Q: What is the target?

A: A bacterial acyl-CoA thioesterase associated with the Tol-Pal system. The site is an exposed strand edge and the helix beside it, approached by an 81-residue minibinder.

Q: Here is the target sequence: MDVNRIKVRVYYEDTDFGGVVYYAKYLRYLEQGRTEFFRERGVNLSECQKNGVLFAVTDVHIRYRASARYDDLLDVETSLSDLRKASMTFDTRIFNPEGVLLVTSRTRVACMNERGRATRIPPEILRKLSAKQDDPEDPAAGSAG

And the starting binder: ELDIRIKLEPVDDDDDDDDDEVKFKYIVEATYRNPDGSIFSARLVKSVSFSRSDLPSKLSPEMAELLERILKQILKEKGKF

Predicted complex (target, then binder):
């Protein structure tokens, strides 16, 4: 229920001469999974950016178990494992078409303002991401509007 | 099998920094386990500064560059450049 899944095709541009996906390219697959996780819940990241709300990756832990190759159609599974007032943590797993687990990751994302300072996730966004999560640490935000 | 950790940490300076800059440090650590069980580790650190008008976005190009550099180090040790 809390897992979002997308399909990502490995194109030639993603690979080295031998058809193996560059390790850094997986960061892009992770980002695509997160972007679609947000979109599925009604959060449009480009609109957030226009309103001065930035989501920056501050911590990534990636484990590479096996390689993806050209023309693989990958399953990218993304879930939100922790949601805080100013940050969130995503878990991602990437599988090949045969169901082999290729990559796991844990990614922390901080909400920042245009000055690069940590800032609270806007209440509207927090509600869309948490569904039923209570946030009692936000009594002062009501006065700021 | 390759295990990579990337962190972006603020650089806290208790005075004298210009309000127009935000300073961070990218820390990339890699651990590679060879098929014979031996282990190779590498660590890279890069300081970055952002102006107020040039704040980091969702995925920093510097993060990707550091990952590629540490991979190059691993391949050099393993594949003998």
């Amino acid at each position: 229920m809390d897992v979002n899944r997308i399909k990502v095709r490995v194109y030639y541009e993603d690979t080295d001469f031998g058809g193996v996906v560059y390790y850094a390219k997986y960061l892009r697959y992770l980002e695509q999974g997160r972007t679609e996780f947000f979109r599925e819940r009604g959060v449009n990241l480009s609109e957030c950016q226009k309103n001065g709300v930035l989501f920056a990756v501050t911590d990534v832990h990636i484990r590479y178990r096996a390689s993806a190759r050209y023309d693989d159609l990958l399953d990218v599974e993304t879930s939100l494992s922790d949601l805080r007032k100013a940050s969130m943590t995503f878990d991602t797993r990437i599988f090949n078409p045969e169901g082999v687990l290729l990559v796991t990751s844990r990614t922390r994302v901080a909400c920042m303002n245009e000055r690069g300072r940590a800032t609270r996730i806007p209440p509207e966004i927090l509600r869309k991401l948490s569904a039923k999560q209570d946030d009692p640490e936000d009594p002062a935000a009501g006065s700021a509007g | 099998e390759l295990d990579i950790r990337i962190k972006l940490e603020p650089v806290d300076d208790d005075d004298d920094d210009d309000d127009d800059e935000v300073k961070f440090k990218y820390i990339v650590e890699a651990t590679y386990r060879n098929p014979d069980g031996s282990i190779f580790s590498a660590r890279l650190v890069k300081s970055v500064s952002f102006s107020r008008s040039d704040l980091p976005s969702k995925l920093s190009p510097e993060m990707a560059e550091l990952l590629e550099r540490i991979l190059k180090q691993i391949l050099k040790e393993k594949g003998k450049f």

How do they meet?

A: The binder's first strand pairs with target residues T58 to Y64, while its helix lies against target Y23, A24 and L27. All structures and outcomes here are computed rather than measured, so real binding may differ. Each mutant is built on, and compared with, the best design so far, the incumbent.

Q: What verdict would you give L2I/I6L/L55D/K58R?

A: Unfavourable; predicted binding goes down. On the binder's strand, I2 keeps its contacts with target Y23 and Y64, and L6 adds packing on V60. In its helix, D55 gives up hydrophobic contact with target L54 and R58 finds no steady partner, which may outweigh that gain.

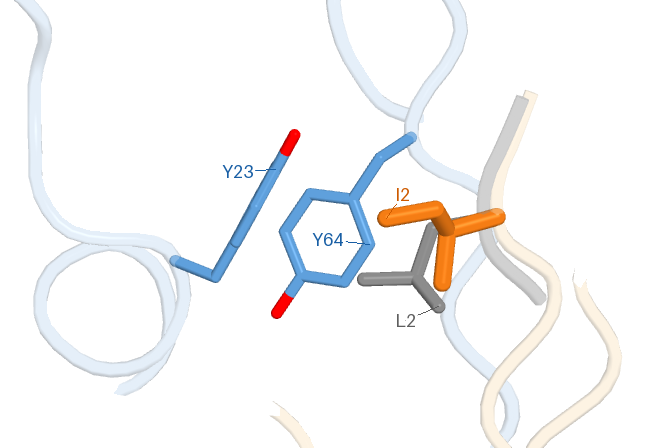
L2I beside target Y23 and Y64, with the old side chain gray, the new one orange and target residues blue. Each close-up shows one of several predicted models, with close polar atoms joined by dashes; the description keeps to bonds found in a majority of the models.

Q: What does I6W/K7I/L8R/R52F do to binding?

A: It is predicted to weaken it greatly, leaving no reliable placement for the binder. Binder I6 and L8 had paired with target V60 and T58. A bulky ring and a long charged side chain may not fit there.

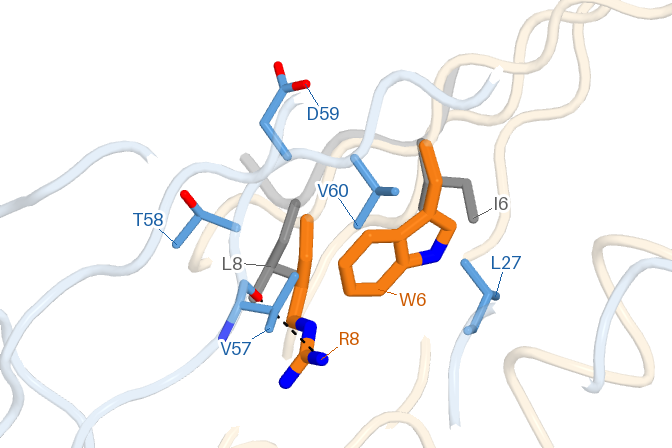
I6W and L8R near target L27 and V57 to V60.

Q: True or false: L2E/L8I would boost affinity.

A: False; predicted affinity goes down. Binder E2 adds a hydrogen bond to target Y23 and I8 adds packing on V57, but binder L67 loses target L27. Placing a charge against target Y23 and Y64 may cost more than the new bond repays.

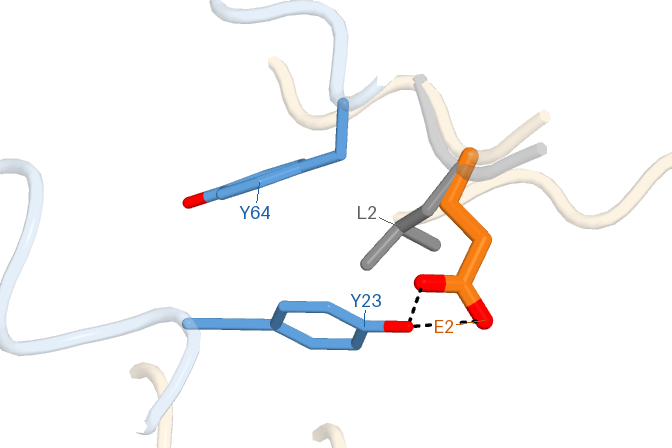
L2E beside target Y23 and Y64.

Q: Does I4V/I6T reduce affinity?

A: No, predicted affinity increases, and this mutant becomes the incumbent. Binder V4 still pairs with target I62 and packs on Y64. T6 keeps the backbone pairing with target V60 and adds a side-chain hydrogen bond to that backbone. Both residues are small and beta-branched, which suits a strand, though neither is tested alone.

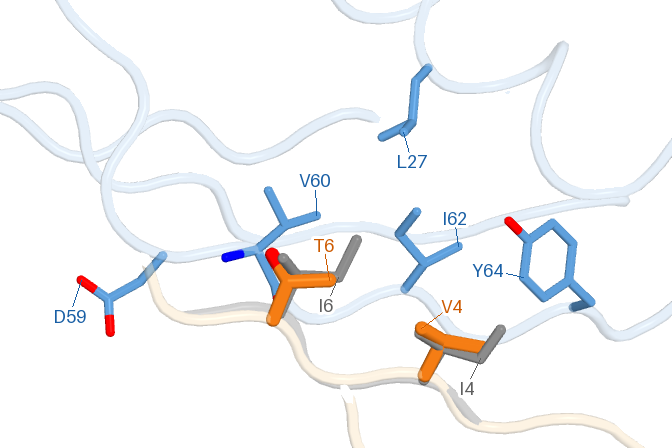
I4V and I6T among target L27, D59, V60, I62 and Y64.

Q: Is R5I/K23L better, worse or the same as the incumbent?

A: Worse, by prediction. Binder I5 packs on target H61 as arginine did, and position 23 makes no steady contact either way. However, binder T6 loses its extra bond to target V60, suggesting a disturbed strand.

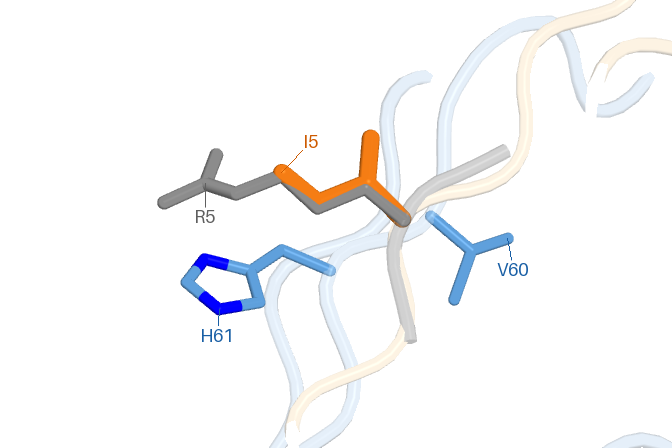
R5I beside target V60 and H61.

Q: Does R5I/T6V push affinity up or down?

A: Sharply down, in the prediction. Valine resembles threonine but lacks the hydroxyl, so only the backbone pairing with target V60 remains. Binder D3 also loses target H61. The drop exceeds that of the previous R5I mutant, hinting that threonine matters.

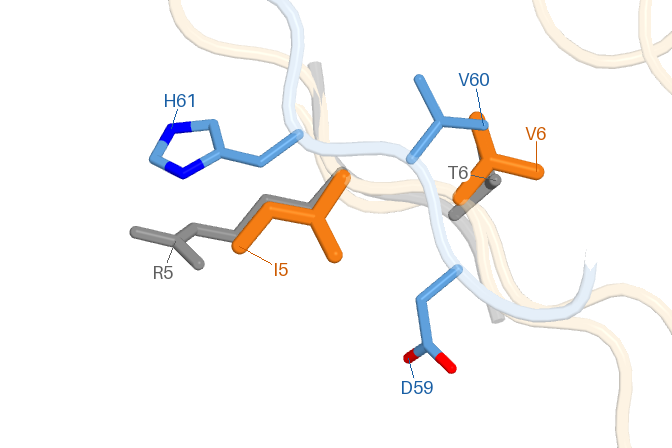
T6V and R5I along target D59, V60 and H61.

Q: Your verdict on R5Q/S60E?

A: Very unfavourable; predicted binding falls steeply. Binder Q5 still packs on target H61. In the helix, E60 gains a salt bridge with target R34 and presses on E31 and V57, where serine only grazed E31. Crowding two acids together may hurt, as may losing arginine near target D59.

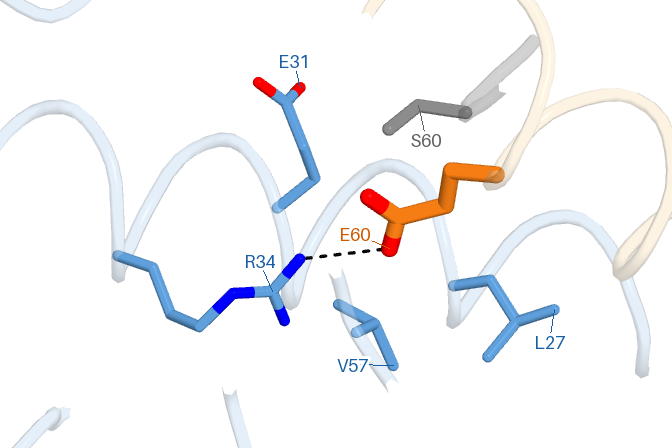
S60E among target L27, E31, R34 and V57.

Q: What does L8S/V22L/F24V/R52K do?

A: It weakens predicted binding severely, and no dependable pose emerges. Binder L8 had packed on target T58, V22 on G116, F24 on M112 and R52 on R115. Shrinking L8 and F24 plausibly strips hydrophobic support from this end of the interface.

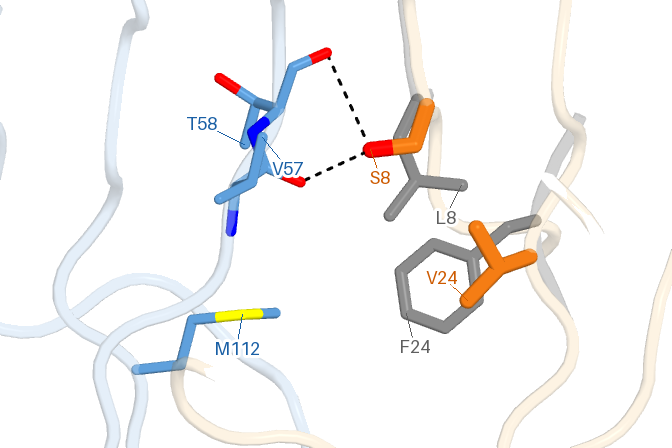
L8S and F24V near target V57, T58 and M112.

Q: True or false: V4F/R5Y would boost affinity.

A: False; expected affinity drops a long way. Binder F4 packs on target I62 instead of Y64, and Y5 adds a hydrogen bond to D59. Binder L75 loses target Y23, so the new rings may displace the helix.

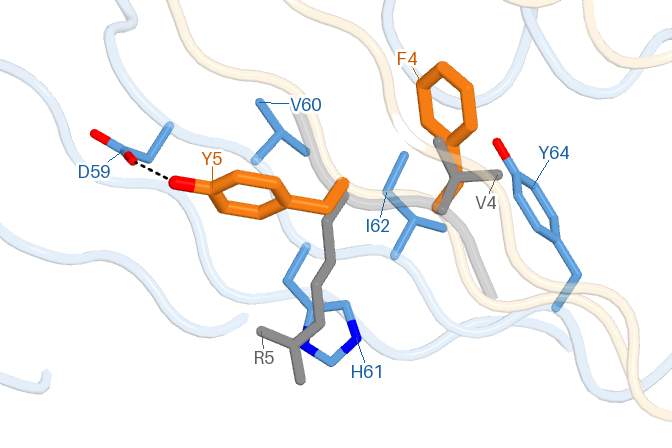
V4F and R5Y along target D59 to I62 and Y64.

Q: Does L8M/L55I reduce affinity?

A: Yes, predicted affinity decreases greatly. Binder M8 keeps leucine's contacts with target T58, and I55, like L55, only brushes the loop around target G116. Binder P56 loses target Q49, but the contacts do not explain so large a fall.

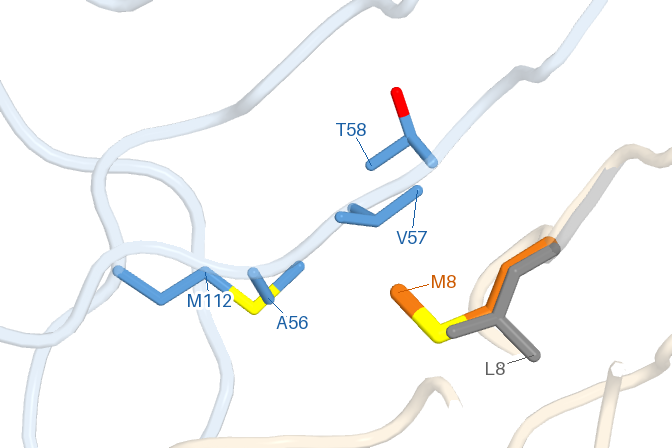
L8M near target A56, V57, T58 and M112.

Q: Is L2M/D3Y/K7Y/L75K better, worse or the same?

A: Much worse, as modelled. Binder M2 stops packing on target Y23 and Y64, and K75 also leaves Y23. Y3 trades the salt bridge with target R63 for a hydrogen bond and loses H61. Y7 gains packing on target D59, probably little compensation for uncovering the tyrosines.

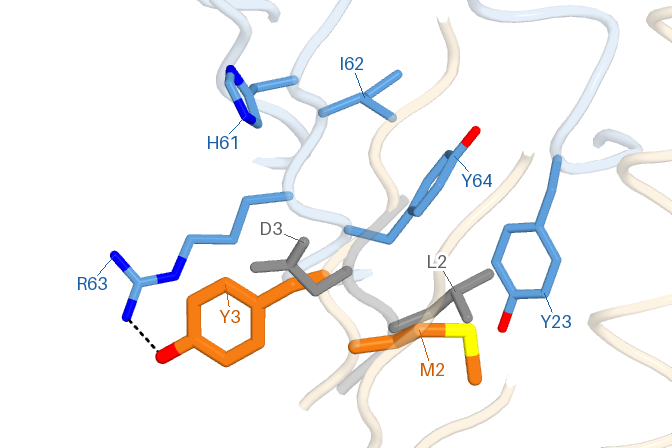
L2M and D3Y near target Y23 and H61 to Y64.

Q: Does D3E/L8K/L55N/E68R push affinity up or down?

A: Far down, by prediction, with the binder's position left uncertain. D3E preserves the charge facing target R63. Likelier causes are the lysine replacing leucine against target T58, or the charge reversal at binder 68, beside target A24 and near R28.

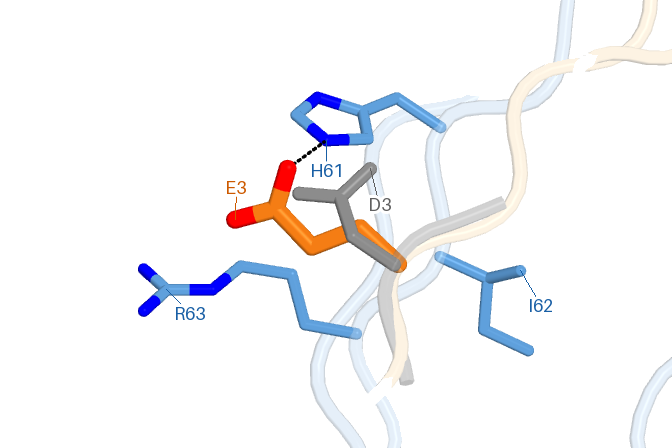
D3E beside target H61, I62 and R63.

Q: What is the verdict on L2Y/K7E/Y32R/L67V?

A: Strongly unfavourable for predicted binding, again without a trustworthy pose. Binder L2 had packed on target Y23 and Y64, and L67 on L27; tyrosine may be too large and valine too short. E7 would put an acid near target D59, and R32 removes a ring that only skimmed target Y23.

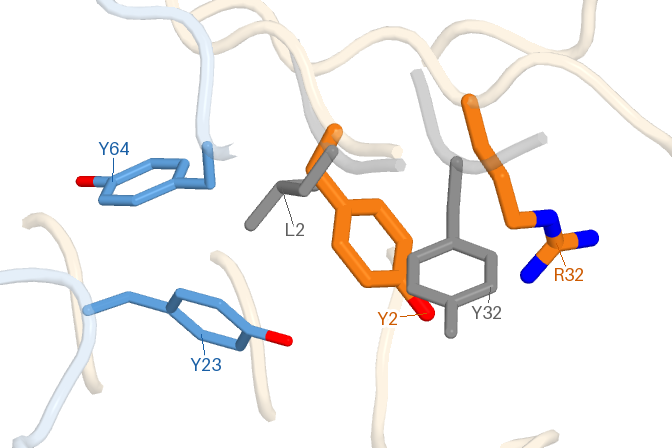
L2Y and Y32R near target Y23 and Y64.

Q: What does D3Y/L8T/L67E/F81Y do?

A: It weakens predicted binding greatly. Binder Y3 again forfeits the salt bridge with target R63. T8 swaps packing on target T58 for a hydrogen bond to the V57 backbone, and E67 sets a charge against hydrophobic L27. Any of these could hurt, while Y81 simply keeps its contact with target Y22.

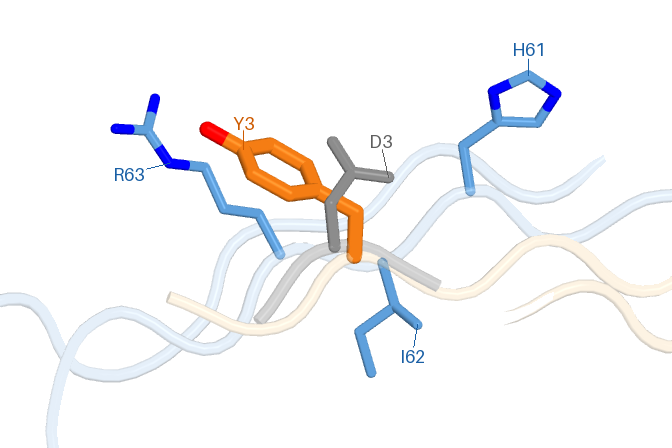
D3Y beside target H61, I62 and R63.

Q: True or false: E1S/T6Y would boost affinity.

A: False; computed affinity goes down. Binder position 1 hardly engages the target either way. Y6 loses the hydroxyl bond to the target backbone and packs on L27, V60 and I62. The pose shifts and binder L67 leaves target L27, suggesting that the ring competes with the helix for space.

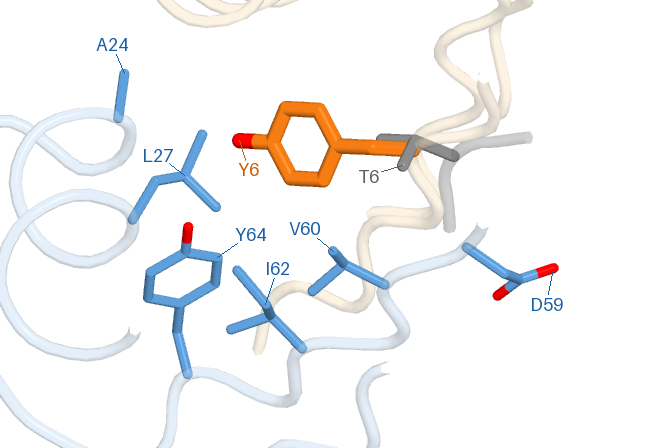
T6Y among target A24, L27, D59, V60, I62 and Y64.

Q: Does E1M/D3E/D13S/E68Q reduce affinity?

A: No, predicted affinity increases, making this the new incumbent. Binder E3 keeps the bonds to target H61 and R63 and adds packing on R63. Q68, which as glutamate only packed on target A24, also reaches Y22 and hydrogen bonds to the backbone of Y23 and A24. M1 and S13 make little or no contact, so E3 and Q68 are the likelier contributors, though neither is isolated.

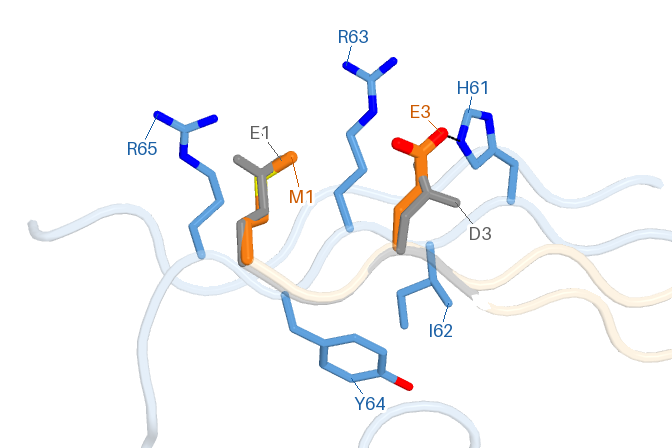
D3E and E1M along target H61 to R65.

Q: Is K7R/L67N better, worse or the same?

A: Much worse, by prediction. Binder R7 is as peripheral as lysine was. N67 still meets target L27 but loses A24, and neighbouring Q68 loses its bond to the A24 backbone. A polar amide probably suits this hydrophobic patch poorly.

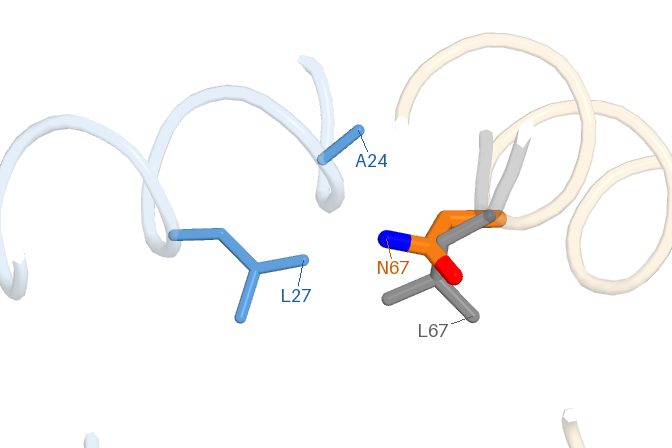
L67N beside target A24 and L27.

Q: Does L59K/A64L push affinity up or down?

A: Neither direction, the prediction suggests, so the incumbent stays. Binder L64 gains packing on target L27 and R28, while K59 loses a faint contact with A56. The effects may cancel, or both may be minor.

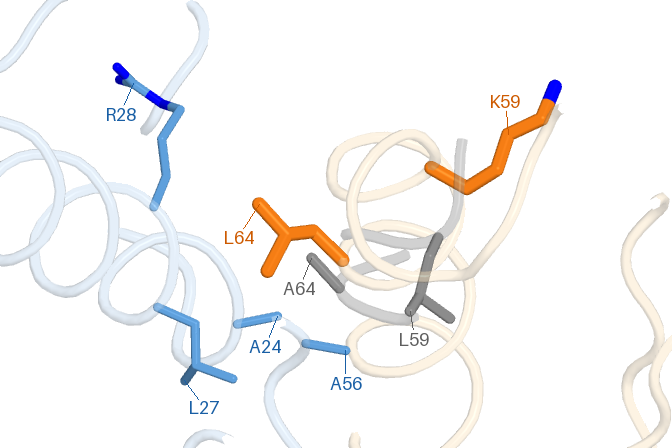
A64L and L59K near target A24, L27, R28 and A56.

Q: Which design is best overall?

A: The one carrying E1M/D3E/I4V/I6T/D13S/E68Q. It is predicted to bind far better than the start, with a confidently modelled interface.

Its sequence is: MLEVRTKLEPVDSDDDDDDDEVKFKYIVEATYRNPDGSIFSARLVKSVSFSRSDLPSKLSPEMAELLQRILKQILKEKGKF

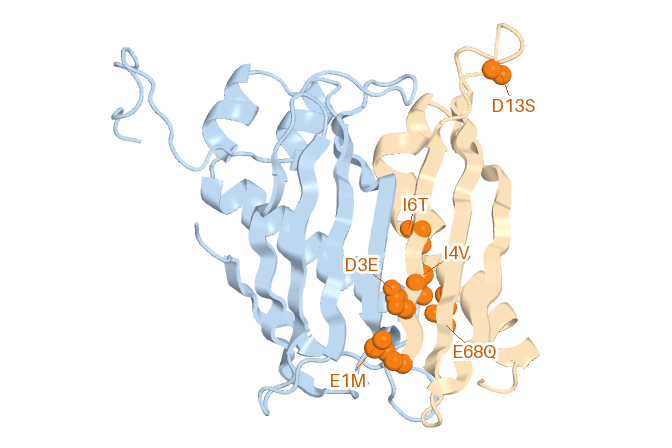
The final complex, with the target pale blue, the binder pale orange and side chains that differ from the start as orange spheres.

Q: What does this target want from a binder?

A: The predictions favour a strand whose positions 2, 4, 6 and 8 pair with target Y64, I62, V60 and T58. They favour leucine at binder 2 and 8, and small beta-branched residues at 4 and 6, although the extra T6 hydrogen bond is not retained in the final model. On the strand's other face, they favour an acid at 3 for target R63 and arginine at 5 beside H61.

In the binder's helix, they favour leucines at 55, 67 and 75 against target L54, L27 and Y23, a small polar residue at 60 near E31, and glutamine at 68 for the backbone of Y23 and A24.

Mutants with aromatic rings at binder positions 2 to 6, or with polar or charged replacements for those leucines, all fare worse in the predictions, often despite new contacts. Because the mutations come in groups, each single-position preference remains an inference.